Scientist: How does a small helical binder cover a surface where aromatic and aliphatic side chains lie among amides and acids? That is the problem posed by this site on a DUF4426 domain-containing protein from Neptunomonas.

The target sequence is: MKKMMTYLTLALTVVISSVMPTAQAEQTIETEQYIIHYNAFNSTFIAPEVAQANNIVRSKYSAMLNIAVMKKDANAEPKPVKALINGEVTNRLQQLQALRFSLINEGDAVYYLTSFTFADADTLDFTITVQPDPNKEAITLRFDQQFFTD

The starting minibinder is: SSSSSEEDEAEEAELQRQVNEAQMNLIQAILKAKGGSPEEKAEIKRARKKLESLRLKLKAFRAKVAANQ

This is the structural model for those sequences.
Amino acid sequence: MKKMMTYLTLALTVVISSVMPTAQAEQTIETEQYIIHYNAFNSTFIAPEVAQANNIVRSKYSAMLNIAVMKKDANAEPKPVKALINGEVTNRLQQLQALRFSLINEGDAVYYLTSFTFADADTLDFTITVQPDPNKEAITLRFDQQFFTD
Amino acid sequence: SSSSSEEDEAEEAELQRQVNEAQMNLIQAILKAKGGSPEEKAEIKRARKKLESLRLKLKAFRAKVAANQ
């Protein structure tokens, strides 16, 4: 049964305020034309030499967000595509960080990566716009996630 | 099936953890492969294949659980 409106489905991602499974179930969003994968993780996952080689701040107070945009095709497997990506993150004290995404790619792989800071046990609220087609409306991702220094 | 409800939740959580880890491993493999040696490219392909396999496994598991409800 189809949902009445797509944005109601996105509004239901506030499911994290209910007794739903953890945010892992919300790491993929699918529209008619696109599949978007996102994953936020502590920067300490990146090995020190890798972080240094890529000018990544590696700190127990720093995290990263990865976004991959896939375009659906009726006749083939979905393919990675570039997109204009903008975003911001706020903490519960309403302190805002603008997110600046860098493209990392290898061969046909297309991935976007950004960094941000957090205090231990912070819950951060993300608002991300993804625009793969400049002639169409951007797709909005909204989610929150709690980060810990350990 | 009723006794498996808690086991289903635990299995889904473990699969999700594996997907998240595989995605992070892929990102690190790409960041390491700045020059693109054959070994670095092979690691990226292996990491991508593992991520894709785990995503399919998680999707299939969720569909199976939904069909049983």

Colleague: It has to bury the greasy groups without leaving polar ones short of partners. Every structure and outcome here is predicted, and none is measured. Each trial is compared with the parent, the best design so far.

Scientist: The first trial is Lys34→Tyr/Arg55→Tyr, in the binder's connecting loop and second helix.

Colleague: The modelled interface deteriorates. Position 34 trades a hydrogen bond to target Asn54 for contact with Ala53. Tyr55 keeps arginine's contact with target His37, adds Thr28 and Ile35, and hydrogen-bonds to Glu30, yet the starting design remains the parent.

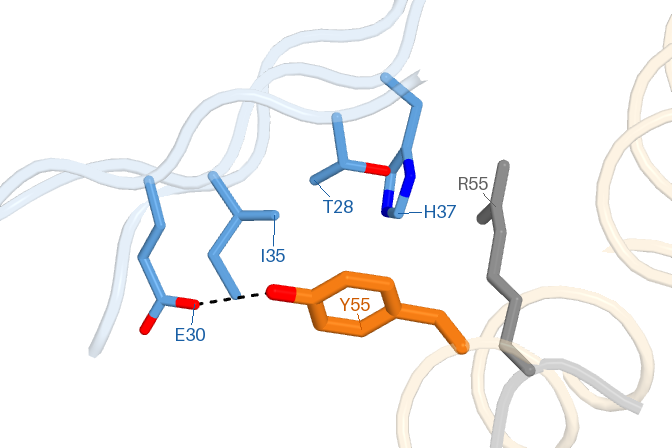
Arg55→Tyr is shown with the old side chain gray, the new one orange, and target Thr28, Glu30, Ile35 and His37 blue. Throughout, dashed lines are the polar contacts of just the one model drawn; the text follows the consensus of the predictions, so the two can differ.

Scientist: What about Ile30→Val/Phe61→His, one in each helix?

Colleague: This improves the modelled interface and becomes the parent. Valine touches target Ile104 and Tyr111 just as isoleucine does, and neither residue at 61 has a lasting partner. The contacts don't explain the gain.

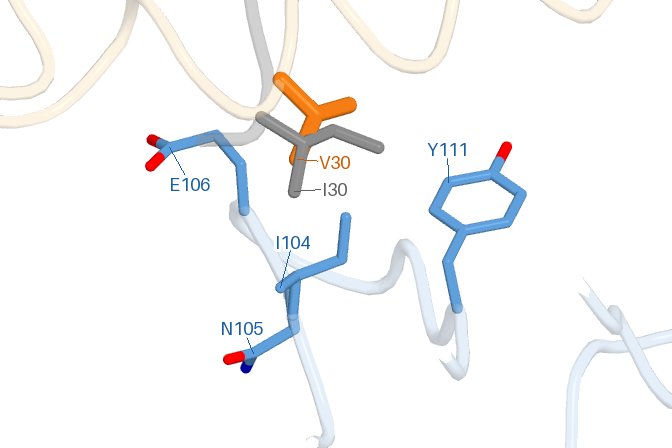
Ile30→Val appears beside target Ile104 and Tyr111.

Scientist: And Ser1→Thr/Asn25→Glu/Ile27→Arg/Gln28→Met, at the N-terminus and along the first helix?

Colleague: The modelled interface deteriorates sharply, and the binder cannot be placed reliably. In the parent, Ser1 is free and Asn25 grazes target Phe45, while Ile27 nestles among target Asn66, Ile104, Tyr111 and Leu113, and Gln28 hydrogen-bonds to the target backbone. Burying a charge and removing that amide are both plausible costs.

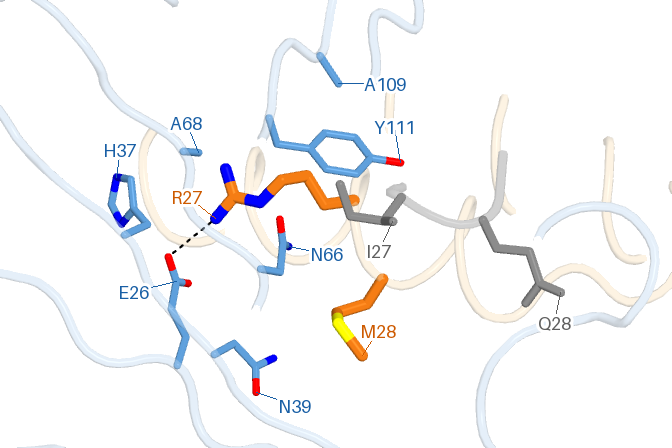
Ile27→Arg/Gln28→Met is drawn with target Asn39, Asn66 and Tyr111.

Scientist: What does Asn20→Gln/Glu52→Tyr do, in the first and second helices?

Colleague: It makes the modelled interface worse. Position 20 gives up a hydrogen bond to the backbone of target Gln24, bonding to Asn39 and touching Ala25 instead. Tyr52 reaches target Glu77, where glutamate has no steady contact. Nothing there clearly accounts for the loss.

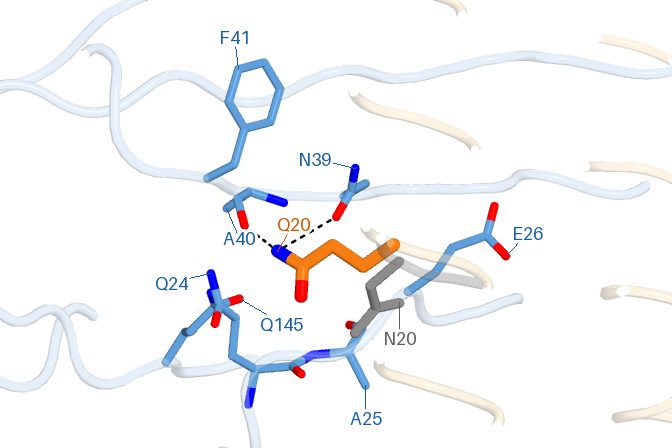
Asn20→Gln is shown near target Gln24, Ala25 and Asn39.

Scientist: Suppose two first-helix replacements join those, giving Asn20→Gln/Gln23→Phe/Ile27→Leu/Glu52→Tyr.

Colleague: Then the modelled interface improves, and all four carry forward. Phe23 loses glutamine's hydrogen bond to target Asn66 but lies against Asn39, Phe41 and Asn66. Leu27 keeps target Tyr111 and exchanges isoleucine's other partners for Phe41. The binder shifts, with Gln20 bonding to target Asn39 and the Glu26 backbone, Tyr52 meeting target Glu77 and Pro78, and Lys59 forming a salt bridge with target Glu30. Against the previous trial, the difference lies in 23, 27 or both.

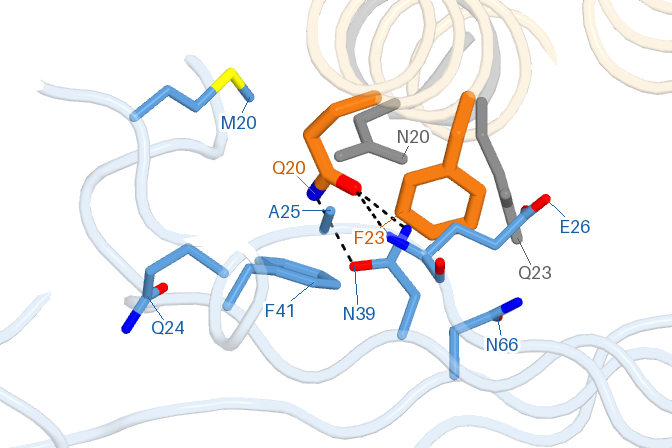
Asn20→Gln/Gln23→Phe appears with target Glu26, Asn39, Phe41 and Asn66.

Scientist: What if Phe23→Gln/Tyr52→Glu restores two original residues?

Colleague: The modelled interface deteriorates. Gln23 holds only target Asn39, losing Phe41 and Asn66, and Glu52 lets go of target Glu77 and Pro78. At least one of the rings apparently supplies useful packing.

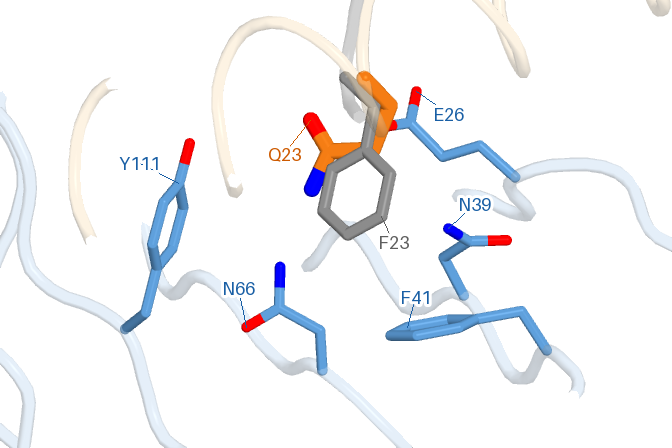
Phe23→Gln is drawn beside target Asn39, Phe41 and Asn66.

Scientist: How does Leu26→Ile/Arg55→Leu fare, with one replacement per helix?

Colleague: There is a large deterioration in the modelled interface. Ile26 still touches target Tyr111. Leu55 stays against target His37 but loses arginine's hydrogen bond to it and the salt bridge this parent makes with target Glu26. The binder moves, perhaps for want of that polar anchor.

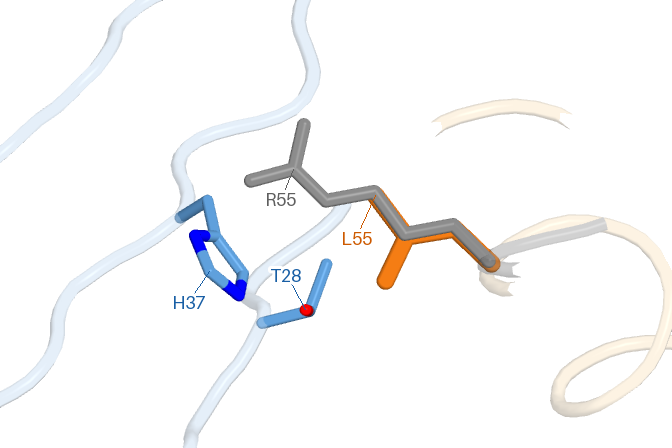
Arg55→Leu is shown near target Thr28 and His37, with the old binder laid onto the new pose.

Scientist: Take Phe23→Lys/Leu26→Ala/Gln28→Asn/Ile44→Ala, spanning both helices.

Colleague: The modelled interface holds about level, so the parent stays. In a shifted pose, Lys23 swaps ring packing for hydrogen bonds to the backbone of target Glu26 and Tyr38. Asn28 loses target Ile46 but bonds to the backbone of Phe45 as well as Ala47. Ala26 only brushes target Tyr111, and Ala44 loses target Glu106. Gains and losses may cancel.

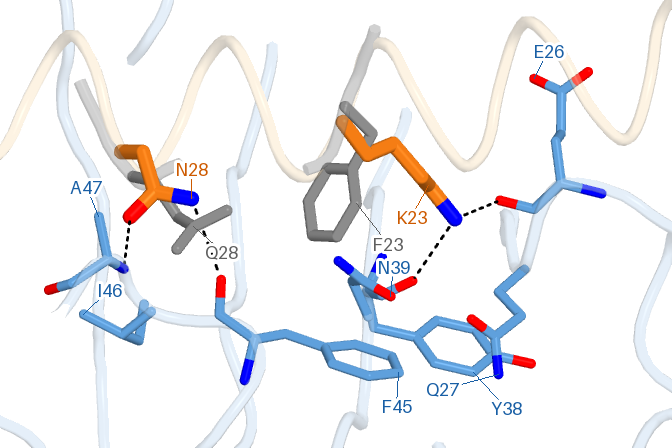
Phe23→Lys/Gln28→Asn appears with target Glu26, Tyr38, Phe45 and Ala47, the old binder overlaid on the new pose.

Scientist: And Leu27→Ile/Arg55→Asn?

Colleague: The modelled interface deteriorates greatly. Ile27 keeps target Tyr111 but trades Phe41 for Asn66 as the binder shifts. Asn55 preserves the hydrogen bond to target His37, though not the salt bridge with Glu26. The missing charge may matter, but this pair doesn't isolate it.

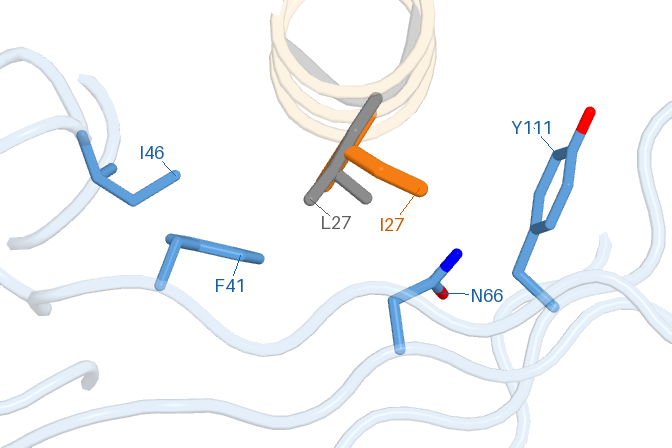
Leu27→Ile is drawn among target Phe41, Asn66 and Tyr111.

Scientist: What comes of Gln16→Ile/Tyr52→Gln, in the first and second helices?

Colleague: Little changes in the modelled interface's standing, and the parent is kept. Gln16 skims target Thr22, whereas Ile16 rests on target Ala25. Gln52 loses target Glu77 and Pro78, and the pose shifts. Tyr52 therefore looks dispensable, unless the new contacts compensate.

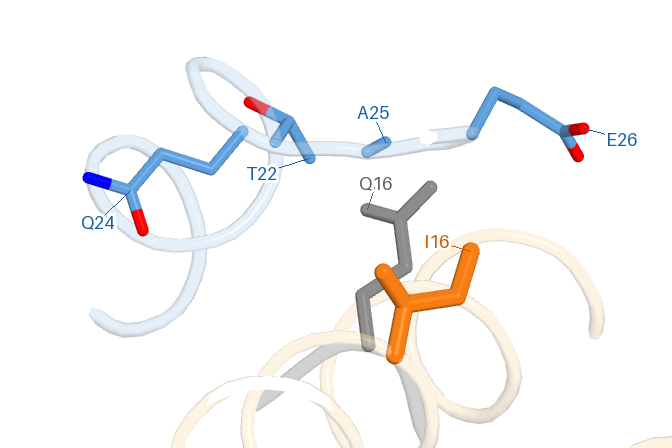
Gln16→Ile is shown beside target Thr22 and Ala25.

Scientist: Consider Leu27→Asp/Leu31→Phe, both in the first helix.

Colleague: The modelled interface deteriorates severely, leaving no trustworthy placement. The parent's Leu27 lies against target Phe41 and Tyr111, where a carboxylate would probably shed water with little return. Leu31 fits against target Val50 and Asn54, and a ring might crowd them.

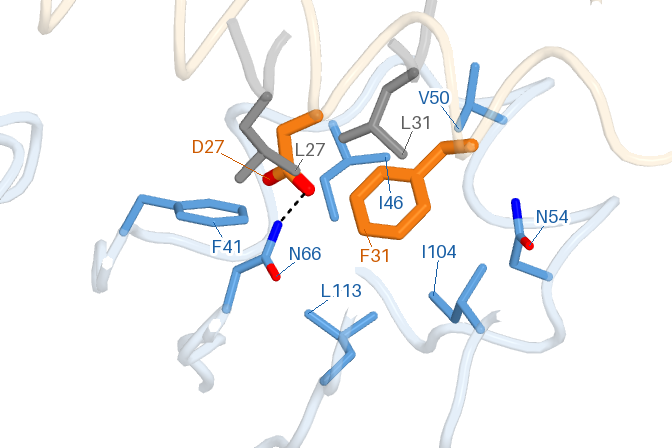
Leu27→Asp/Leu31→Phe appears with target Phe41, Val50 and Asn54.

Scientist: What about Ala13→Asn/Arg55→Ser, again one in each helix?

Colleague: A much poorer modelled interface results. Position 13 has no steady partner either way. Ser55 scarcely reaches target His37 and loses the salt bridge to Glu26, and the binder shifts. That points more directly to arginine's length and charge.

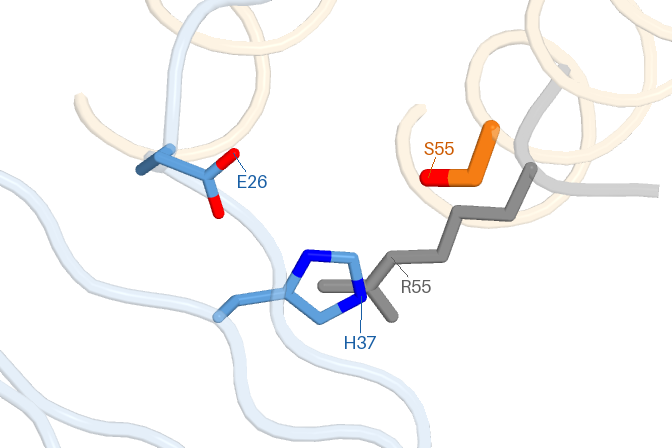
Arg55→Ser is drawn with target Glu26 and His37.

Scientist: And Gln20→Glu/Leu27→Arg, along the first helix?

Colleague: The modelled interface deteriorates steeply, with no dependable pose to inspect. Glutamate cannot donate hydrogen bonds as Gln20 can near target Glu26 and Asn39. Arginine brings charge to leucine's place beside target Phe41 and Tyr111. Either could be responsible.

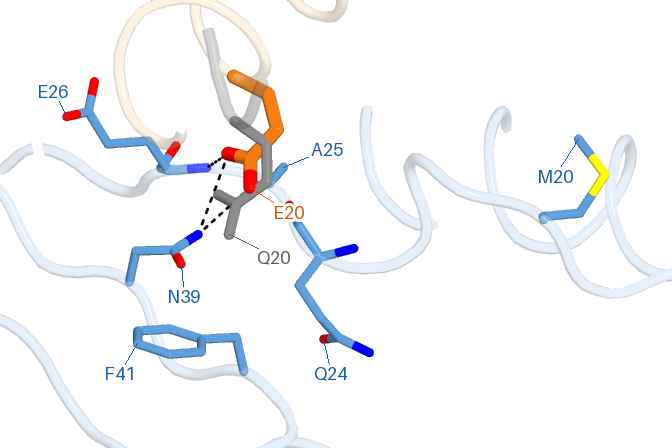
Gln20→Glu is shown near target Ala25, Glu26 and Asn39.

Scientist: How about Phe23→His/Leu31→Ser, on that same helix?

Colleague: Here the modelled interface is far worse. His23 hydrogen-bonds to target Asn39 and Asn66 but leaves Phe41. Ser31 keeps target Val50 and loses Asn54. As the binder moves, Leu27 also parts from target Phe41, so the new bonds seem not to repay the lost hydrophobic burial.

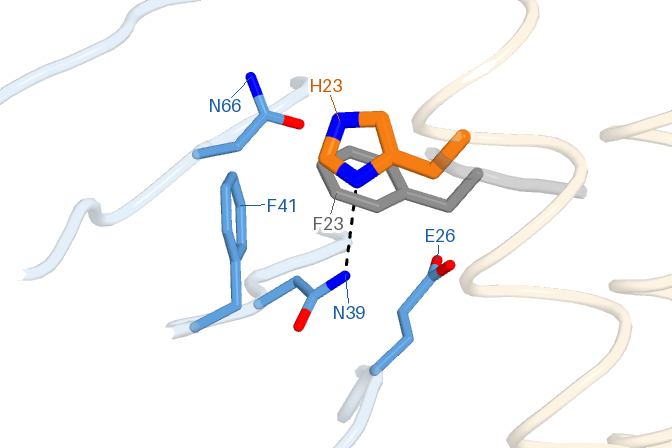
Phe23→His appears beside target Asn39, Phe41 and Asn66.

Scientist: What does Met24→Leu/Leu26→Ala give, also in the first helix?

Colleague: The modelled interface improves, making this the parent. Leu24 takes over methionine's contacts with target Phe41 and Phe45, Ala26 largely withdraws from target Tyr111, and binder Arg48 gains target Ala109. The less flexible leucine may settle against those rings more cheaply, but neither replacement is tested alone.

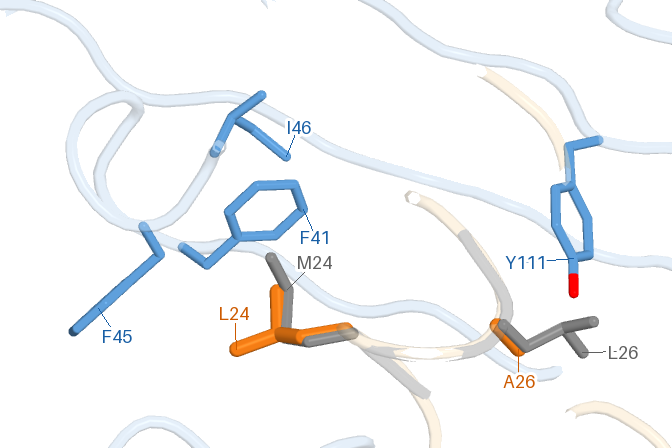
Met24→Leu/Leu26→Ala is drawn with target Phe41, Phe45 and Tyr111.

Scientist: And Leu24→Gln/Lys32→Phe, in the same helix?

Colleague: The modelled interface deteriorates markedly. Gln24 keeps target Phe41 and hydrogen-bonds to Asn39, but loses Phe45. Position 32 leaves target Val50 for Met4, and in the shifted pose binder Phe23 loses target Phe41. An amide probably suits this aromatic patch poorly, though Phe32 may contribute.

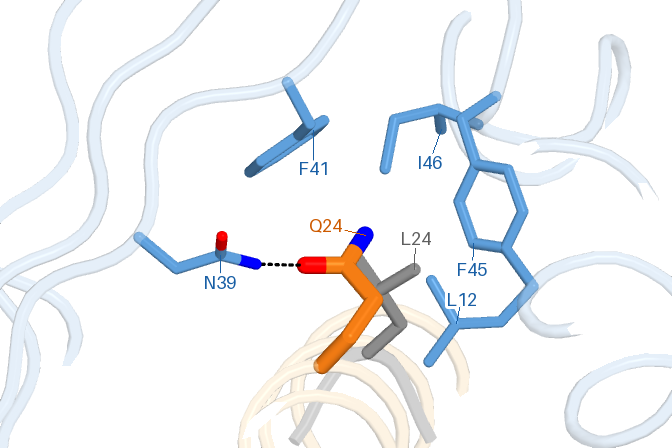
Leu24→Gln is shown near target Asn39, Phe41 and Phe45.

Scientist: Which design is best overall?

Colleague: The one carrying Asn20→Gln/Gln23→Phe/Met24→Leu/Leu26→Ala/Ile27→Leu/Ile30→Val/Glu52→Tyr/Phe61→His. Its modelled interface is confidently predicted and far better than the starting one.

Its sequence is: SSSSSEEDEAEEAELQRQVQEAFLNALQAVLKAKGGSPEEKAEIKRARKKLYSLRLKLKAHRAKVAANQ

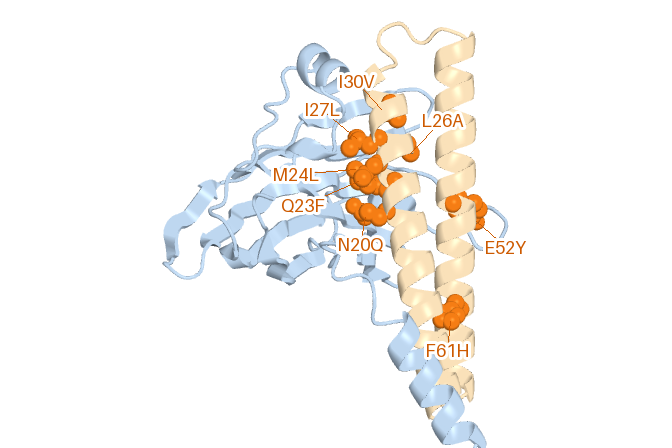
The whole complex shows the target pale blue, the binder pale orange, and side chains that differ from the start as orange spheres.

Scientist: So what does this target want from a binder?

Colleague: The predictions favor a hydrophobic face on the first helix: Phe23, Leu24 and Leu27 gathered around target Phe41 and extending to Phe45, Tyr111 and Leu113, with binder Leu31 against target Val50 and Asn54. Amides at binder positions 20 and 28 flank that face and hydrogen-bond to the target backbone. On the second helix they favor long, positive side chains, with Arg55 pairing with target Glu26 and Lys59, never varied, with target Glu30. Binder position 26 can be small, and 52 seems tolerant.

They argue against charge at binder position 27, polar side chains at 24 or 31, and giving up Arg55, although each warning is inferred from replacements made in combination. Extra hydrogen bonds alone are no guarantee of a better modelled interface.